Nanobody mutations against a bacterial AIG2-like protein

The target is a bacterial gamma-glutamylcyclotransferase AIG2-like domain-containing protein.

Target sequence: MNDQMLYFAYGSNMSSRRLKERVPSARFRFTATLESHDLRFHKRSRDGSAKCDALETRDPQHQVIGVVFEIAQAEKAELDRHEGLGNGYEEKQVTLLTGSDDSITAFTYYATHIDSLLKPYSWYKHHVLSGAREHRFPTTYIDRIDRIETITDPTSERHALEMAIYIDKLE

Starting nanobody, numbered sequentially along the chain: QLQLVESGGGLVQAGGSMRLSCAASGFTLGVTVGWHRQAPGKQRELVAKIVVTKTTYDDSVKGRFTISRDNTKNTVYLQMNSLKVEDTAVYYCAAFTYKGVDLYPYWGQGTQVTVSS

Computed backbone of the complex, before any changes:
């Protein structure tokens, strides 16, 4: 029996297509809510932009909605490498609400390198929105993400590469 | 006039080879180009694409088909080897441009490839 881990994604990895490129074993389980956290686009990236963070707050009305994936334990190290574990993100275990009265534990990443002046690239926000829409998040939550200001990636080739996953079924 | 013109299609025996060409006129091909195909009664599906320098292939054609481009001729190619009856379809050349996150495809009119047993 292969060991499996539960991973809570709240940013660009909510897009199943994007996550599976890095973690082929990833399987959707359900959506979940992380209480007392607020979604922020303030994690400093080496590419000059901001990425998502689930900022822990003391406000019980704050929540982050995300997706729980099941992943093979053998692929955890590769996911850590792609996320830059130890280089701007760290991991923690969190307790998540899954609907009714059920809760579960999963690991997630949180930002340790924060710069509130940075903005996300438009392609990054697009991945977050695509994941949120794929998993049918509440429209008010999606609208909040959609209103986040973005900047154009000065590296046009990176923009093309990041957007390429959305052209497979064009008519 | 702005157009993509495919050529090179036709009838070929199973196991054979065929090369498709797609020339753009009236505009310069961008960094994202590809080939799609549509078999009778099926949806149009990706066959191969080039994004900048990265090539991607549908699993059903990996190892048999090769996409390439020649920017001096403003042309995209699809080399198809070891053809199977299942490869029978209309093949469409595609070029893509981006305005922010909006994707604007340009399609050719298609060329028929028929693989006989």
């Amino acid at each position: 029996m292969n060991d499996q881990m539960l991973y809570f994604a709240y940013g660009s990895n909510m897009s199943s297509r994007r996550l599976k490129e890095r973690v082929p074993s990833a399987r959707f389980r359900f959506t979940a809510t992380l209480e007392s956290h607020d979604l922020r686009f303030h994690k400093r990236s080496r590419d000059g932009s901001a990425k998502c963070d689930a900022l822990e707050t003391r406000d019980p009305q704050h929540q982050v909605i995300g997706v729980v994936f099941e992943i093979a334990q053998a692929e955890k190290a590769e996911l850590d490498r792609h996320e830059g574990l130890g280089n701007g993100y760290e991991e923690k275990q969190v307790t998540l609400l899954t609907g009714s009265d059920d809760s579960i534990t999963a690991f997630t990443y949180y930002a340790t390198h924060i710069d509130s002046l940075l903005k996300p690239y438009s392609w990054y926000k697009h991945h977050v929105l695509s994941g949120a829409r794929e998993h049918r998040f509440p429209t008010t939550y999606i609208d909040r993400i959609d209103r986040i200001e973005t900047i154009t990636d000065p590296t046009s080739e990176r923009h093309a590469l990041e957007m390429a996953i959305y052209i497979d079924k064009l008519e | 006039q702005l157009q993509l013109v495919e050529s090179g299609g036709g009838l070929v025996q199973a196991g054979g080879s065929m090369r498709l060409s797609c020339a753009a006129s009236g505009f310069t091909l961008g960094v994202t180009v590809g080939w799609h195909r549509q078999a009778p009664g099926k949806q149009r599906e990706l066959v191969a694409k080039i994004v900048v320098t990265k090539t991607t292939y549908d699993d059903s054609v990996k190892g048999r088909f090769t996409i390439s481009r020649d920017n001096t001729k403003n042309t995209v190619y699809l080399q198809m080897n070891s053809l199977k009856v299942e490869d029978t379809a209309v093949y469409y050349c595609a070029a893509f441009t981006y305005k922010g996150v909006d994707l604007y495809p340009y399609w050719g009119q298609g060329t028929q490839v028929t693989v006989s047993s």

Every structure and every effect on binding described here comes from a computer prediction, and none has been measured.

What does K54L, in the nanobody's CDR2 loop, do? Computed binding stays about the same. The nanobody has no reliable placement on the target with either the charged lysine or the nonpolar leucine, so there are no contacts to compare. The starting design remains the reference, the best design so far, from which each mutant is made and against which it is judged.

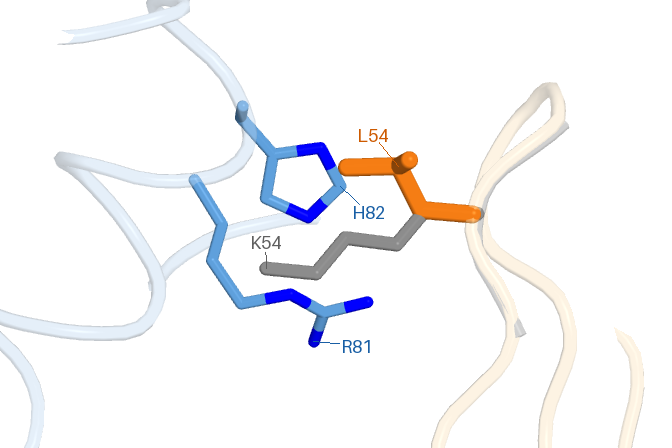
K54L near target Arg81 and His82, with the old binder laid onto the new pose, the old side chain gray, the new one orange and target residues blue. In every panel, a dashed line is a polar contact in that particular model; some don't hold up in repeat predictions, and the text doesn't count them.

What happens when K49L in CDR2 is paired with Y98M in CDR3? Computed binding goes up sharply. A defined complex now appears, with binder Leu49 against target Ile167 and binder Met98 against target Ala160 and Met163. Both nonpolar side chains plausibly suit this hydrophobic helical surface, though this mutant cannot divide the credit between them. It becomes the reference.

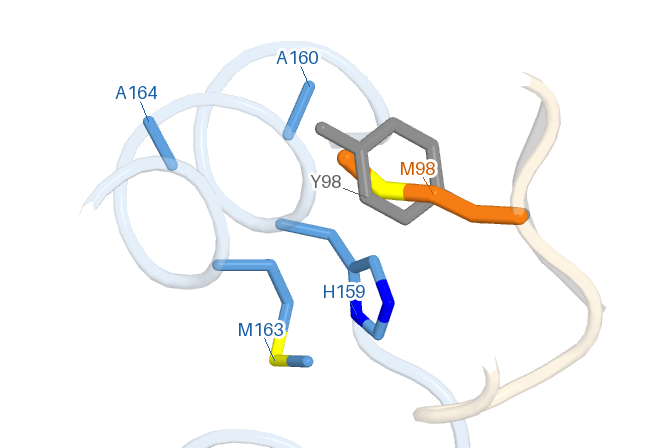
Y98M with target His159, Ala160, Met163 and Ala164.

How does L49K fare, restoring the lysine while keeping Met98? It comes out far behind in the prediction. Leucine rests on target Ile167, whereas lysine leaves the whole placement uncertain, probably because a charge is costly to bury there. Met98 is therefore not enough without Leu49, which stays.

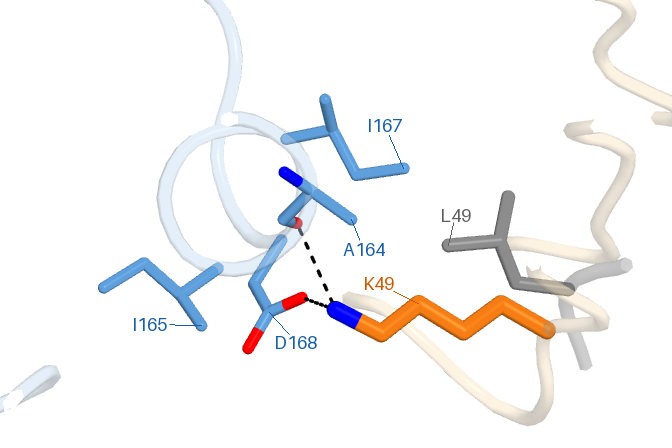
L49K with target Ala164, Ile165, Ile167 and Asp168.

What about V51L, which lengthens a CDR2 side chain? This is predicted to weaken binding greatly. Binder Val51 nestles among target Ala160, Leu161 and Ala164, and with leucine no dependable complex emerges. Both residues are hydrophobic, so size or shape is the likely problem. Valine is kept.

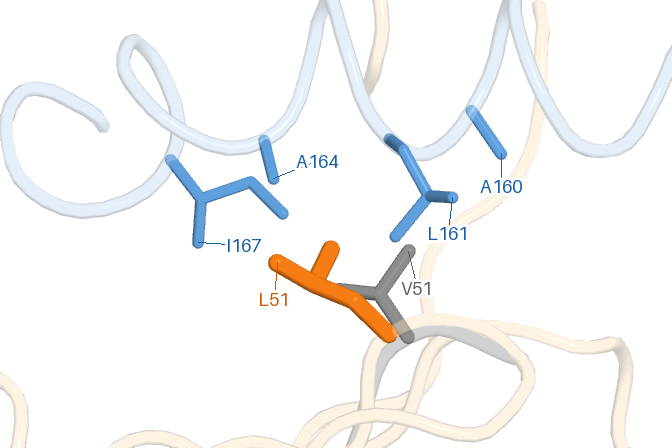
V51L, with the mutant laid onto the earlier design's pose, beside target Ala160, Leu161, Ala164 and Ile167.

Does adding a hydroxyl in CDR3 through F96Y matter? Yes, the mutant comes out ahead in the prediction. Either ring lies against target Ile167 and Leu170, so the contacts do not explain the gain. Tyr96 joins the reference.

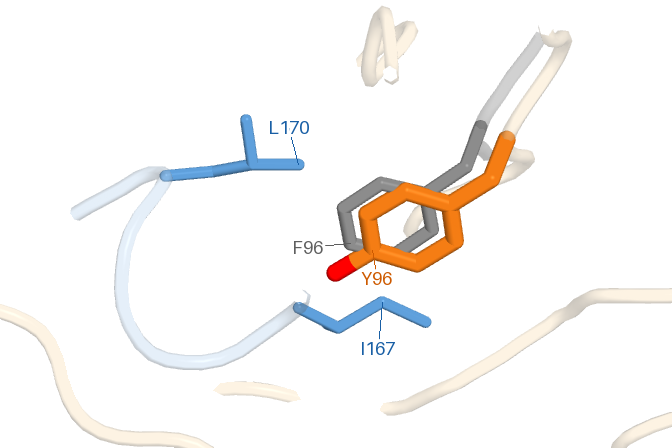
F96Y with target Ile167 and Leu170.

What follows from V101P, further along CDR3? Computed binding goes down steeply. Valine touches target Ser122, His126 and Met163, while proline instead makes a backbone hydrogen bond to target His159. Binder Met98 shifts from target Ala160 and Met163 to His159, and binder Lys54 leaves target Leu161, although binder Leu103 picks up target Met163. Proline's rigid backbone may reshape the loop at the expense of its hydrophobic fit. The reference stands.

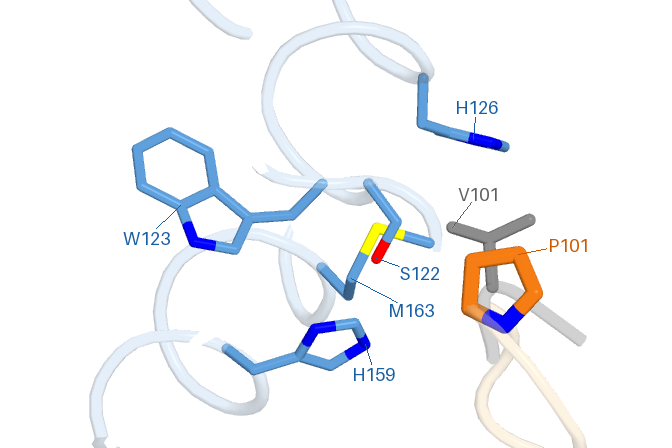
V101P with target Ser122, Trp123, His126, His159 and Met163.

And V101T, at the same position? Threonine is predicted to weaken binding, though less severely than proline. It keeps valine's contacts with target Ser122, His126 and Met163, but binder Leu103 loses touch with target Tyr166. Threonine has nearly valine's shape with a hydroxyl replacing a methyl, which suggests that this site prefers a nonpolar group. Val101 stays.

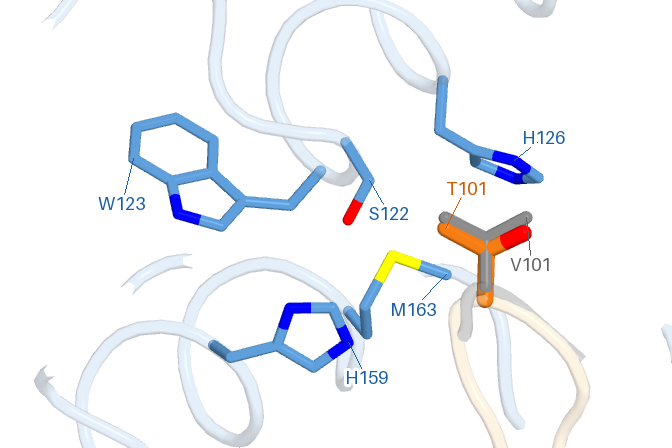
V101T with target Ser122, Trp123, His126, His159 and Met163.

How do the CDR3 mutations Y96V and L103Y fare together? They come out far behind in the prediction. In the reference, binder Tyr96 meets target Ile167 and Leu170, and binder Leu103 meets target Tyr166 and Leu170. The mutant cannot be placed with confidence. Valine may leave a gap or tyrosine may crowd the patch, but the effects cannot be separated, and neither mutation is kept.

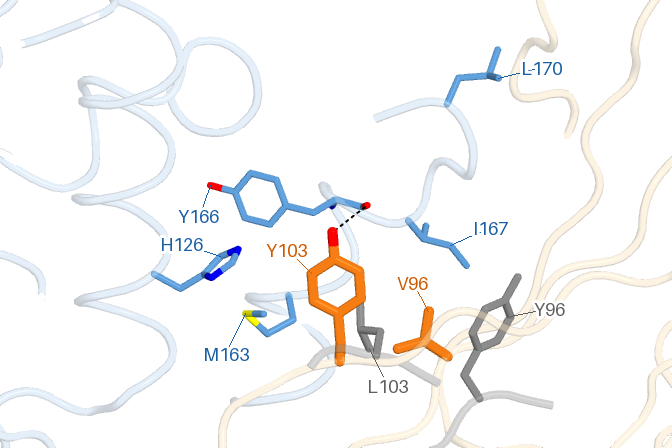
Y96V and L103Y with target His126, Met163, Tyr166, Ile167 and Leu170.

What does the shorter side chain of V101A do? Computed binding goes down by a large margin. Where valine sits against target Ser122, His126 and Met163, alanine only grazes His126, His159 and Met163. Binder Met98 trades target Met163 for His159, binder Gly100 loses its backbone hydrogen bond to that histidine, and binder Lys54 parts from target Leu161. Valine's bulk seems to help seat the loop, and it is retained.

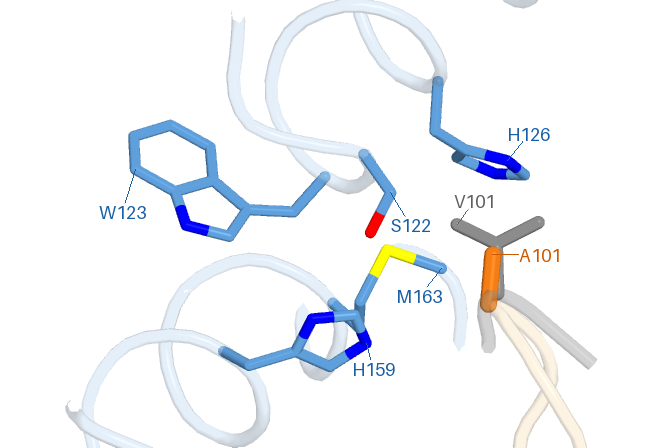
V101A with target Ser122, Trp123, His126, His159 and Met163.

What if V51Y in CDR2 is combined with Y96W in CDR3? The pair is predicted to weaken binding substantially. The reference's Val51 contacts target Ala160, Leu161 and Ala164, and its Tyr96 contacts target Ile167 and Leu170, but with both enlarged the placement becomes unreliable. Crowding at binder position 51 would agree with V51L, although tryptophan's share is unknown. Both mutations are dropped.

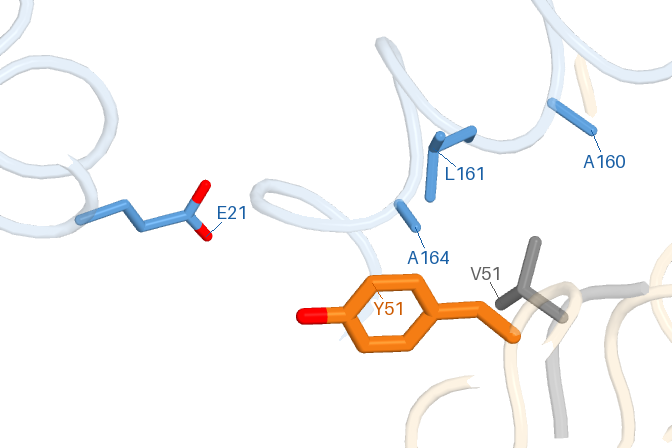
V51Y with target Glu21, Ala160, Leu161 and Ala164.

Where do L49Y in CDR2 and G100R in CDR3 leave the design? Far behind in the prediction. Binder Leu49 leans on target Ile167 and the backbone of binder Gly100 hydrogen bonds to target His159, while the mutant has no trustworthy arrangement. Tyrosine could be too bulky, or the loop could need glycine's small size and flexibility. The reference is unchanged.

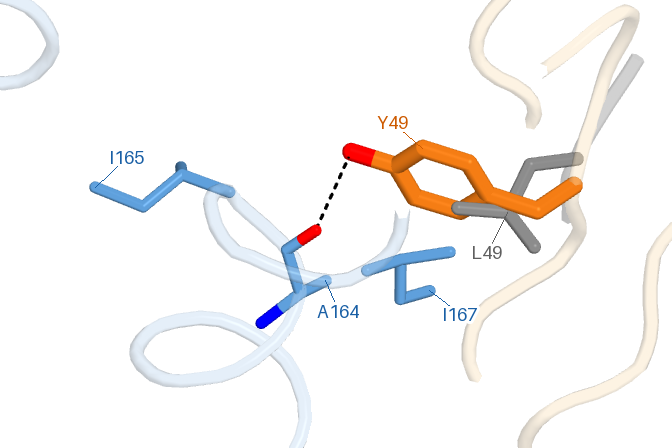
L49Y with target Ala164, Ile165 and Ile167.

What is the effect of P105I, near the end of CDR3? Computed binding goes down sharply. Proline lies against target Leu170, and with isoleucine the nanobody finds no convincing position. Since isoleucine is also nonpolar, proline's compact ring or its restraint on the backbone may be what counts. Pro105 stays.

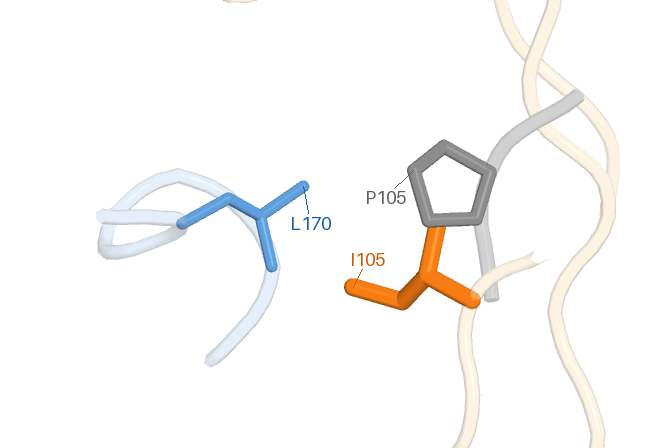
P105I with target Leu170.

Does moving a branch point in CDR3, with L103I, change anything? It is predicted to strengthen binding. Isoleucine keeps leucine's contacts with target Tyr166 and Leu170 and also reaches Met163 and Ile167. The two side chains are isomers, so a closer match in shape is the likely reason. This mutant becomes the reference.

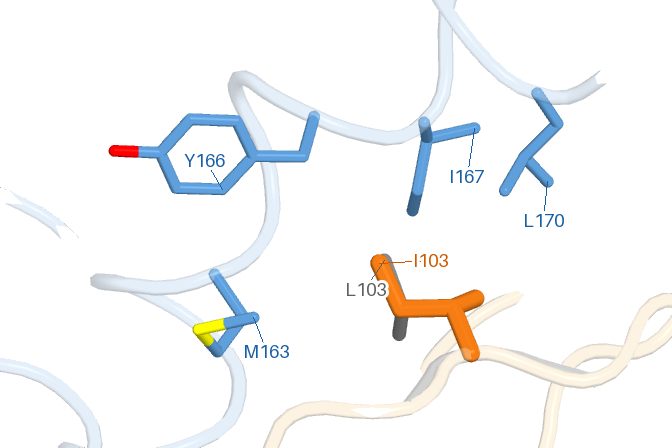
L103I with target Met163, Tyr166, Ile167 and Leu170.

How does Y96R in CDR3 compare? It comes out far behind in the prediction. The tyrosine ring covers target Ile167 and Leu170, whereas arginine leaves the complex ill defined. A flexible, charged side chain is probably a poor partner for those hydrocarbon groups, and Tyr96 is kept.

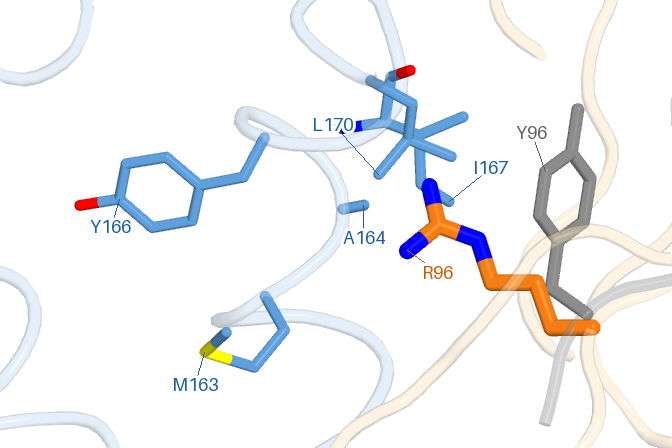
Y96R, with the mutant laid onto the earlier design's pose, beside target Met163, Ala164, Tyr166, Ile167 and Leu170.

What do M98F and I103L do together in CDR3? Computed binding goes down greatly. Binder Phe98 keeps methionine's contact with target Met163 but exchanges Ala160 for His159 and Ile167. Binder Leu103 holds target Ile167 and Leu170 but loses Met163 and Tyr166. Leucine already trails isoleucine at this position, and the larger drop here suggests that phenylalanine adds a cost of its own. Neither is carried forward.

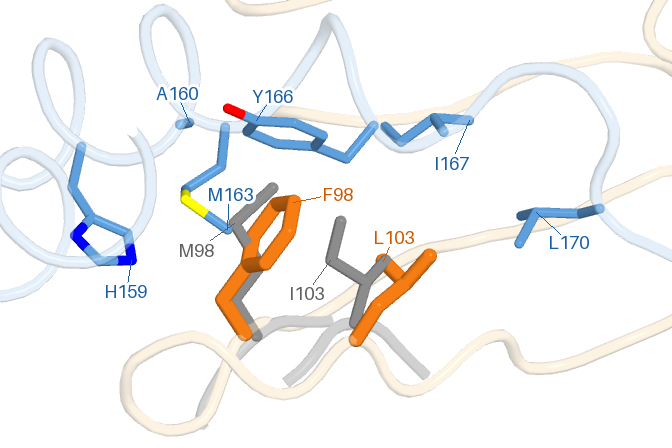
M98F and I103L with target His159, Ala160, Met163, Tyr166, Ile167 and Leu170.

The best design in the series carries K49L, F96Y, Y98M and L103I. It comes out far ahead of the start in the prediction, and its interface is modelled with moderate confidence.

Final sequence: QLQLVESGGGLVQAGGSMRLSCAASGFTLGVTVGWHRQAPGKQRELVALIVVTKTTYDDSVKGRFTISRDNTKNTVYLQMNSLKVEDTAVYYCAAYTMKGVDIYPYWGQGTQVTVSS

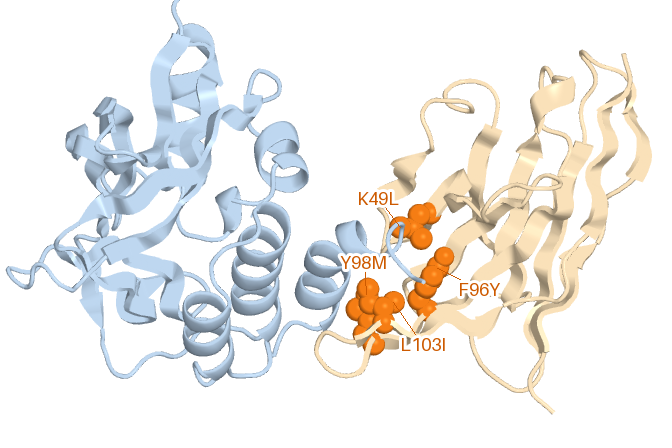
The whole final complex, with the target pale blue, the binder pale orange and the side chains that differ from the start as orange spheres.

The predictions favor a binder that lays closely fitted, largely nonpolar side chains along the target's mostly helical stretch from Glu157 to Leu170. In CDR2, that means Leu49 against target Ile167 and a compact Val51 among target Ala160, Leu161 and Ala164. Binder Val52 and Lys54 also touch target Leu161, and framework Leu46 touches target Asp168, though these mutants do not establish what those positions prefer.

In CDR3, the predictions favor Tyr96 over target Ile167 and Leu170, a branched, nonpolar Val101 by target Ser122, His126 and Met163, and Ile103 across target Met163, Tyr166, Ile167 and Leu170. They also favor Pro105 beside target Leu170. The binder's flexible Met98 and hydrogen-bonding Gly100 belong to the same arrangement, but each is changed only alongside another mutation. The changes to avoid, as predicted, are positive charge at binder position 49 or 96, extra bulk at 51, a smaller, polar or backbone-constraining residue at 101, and isoleucine in place of Pro105.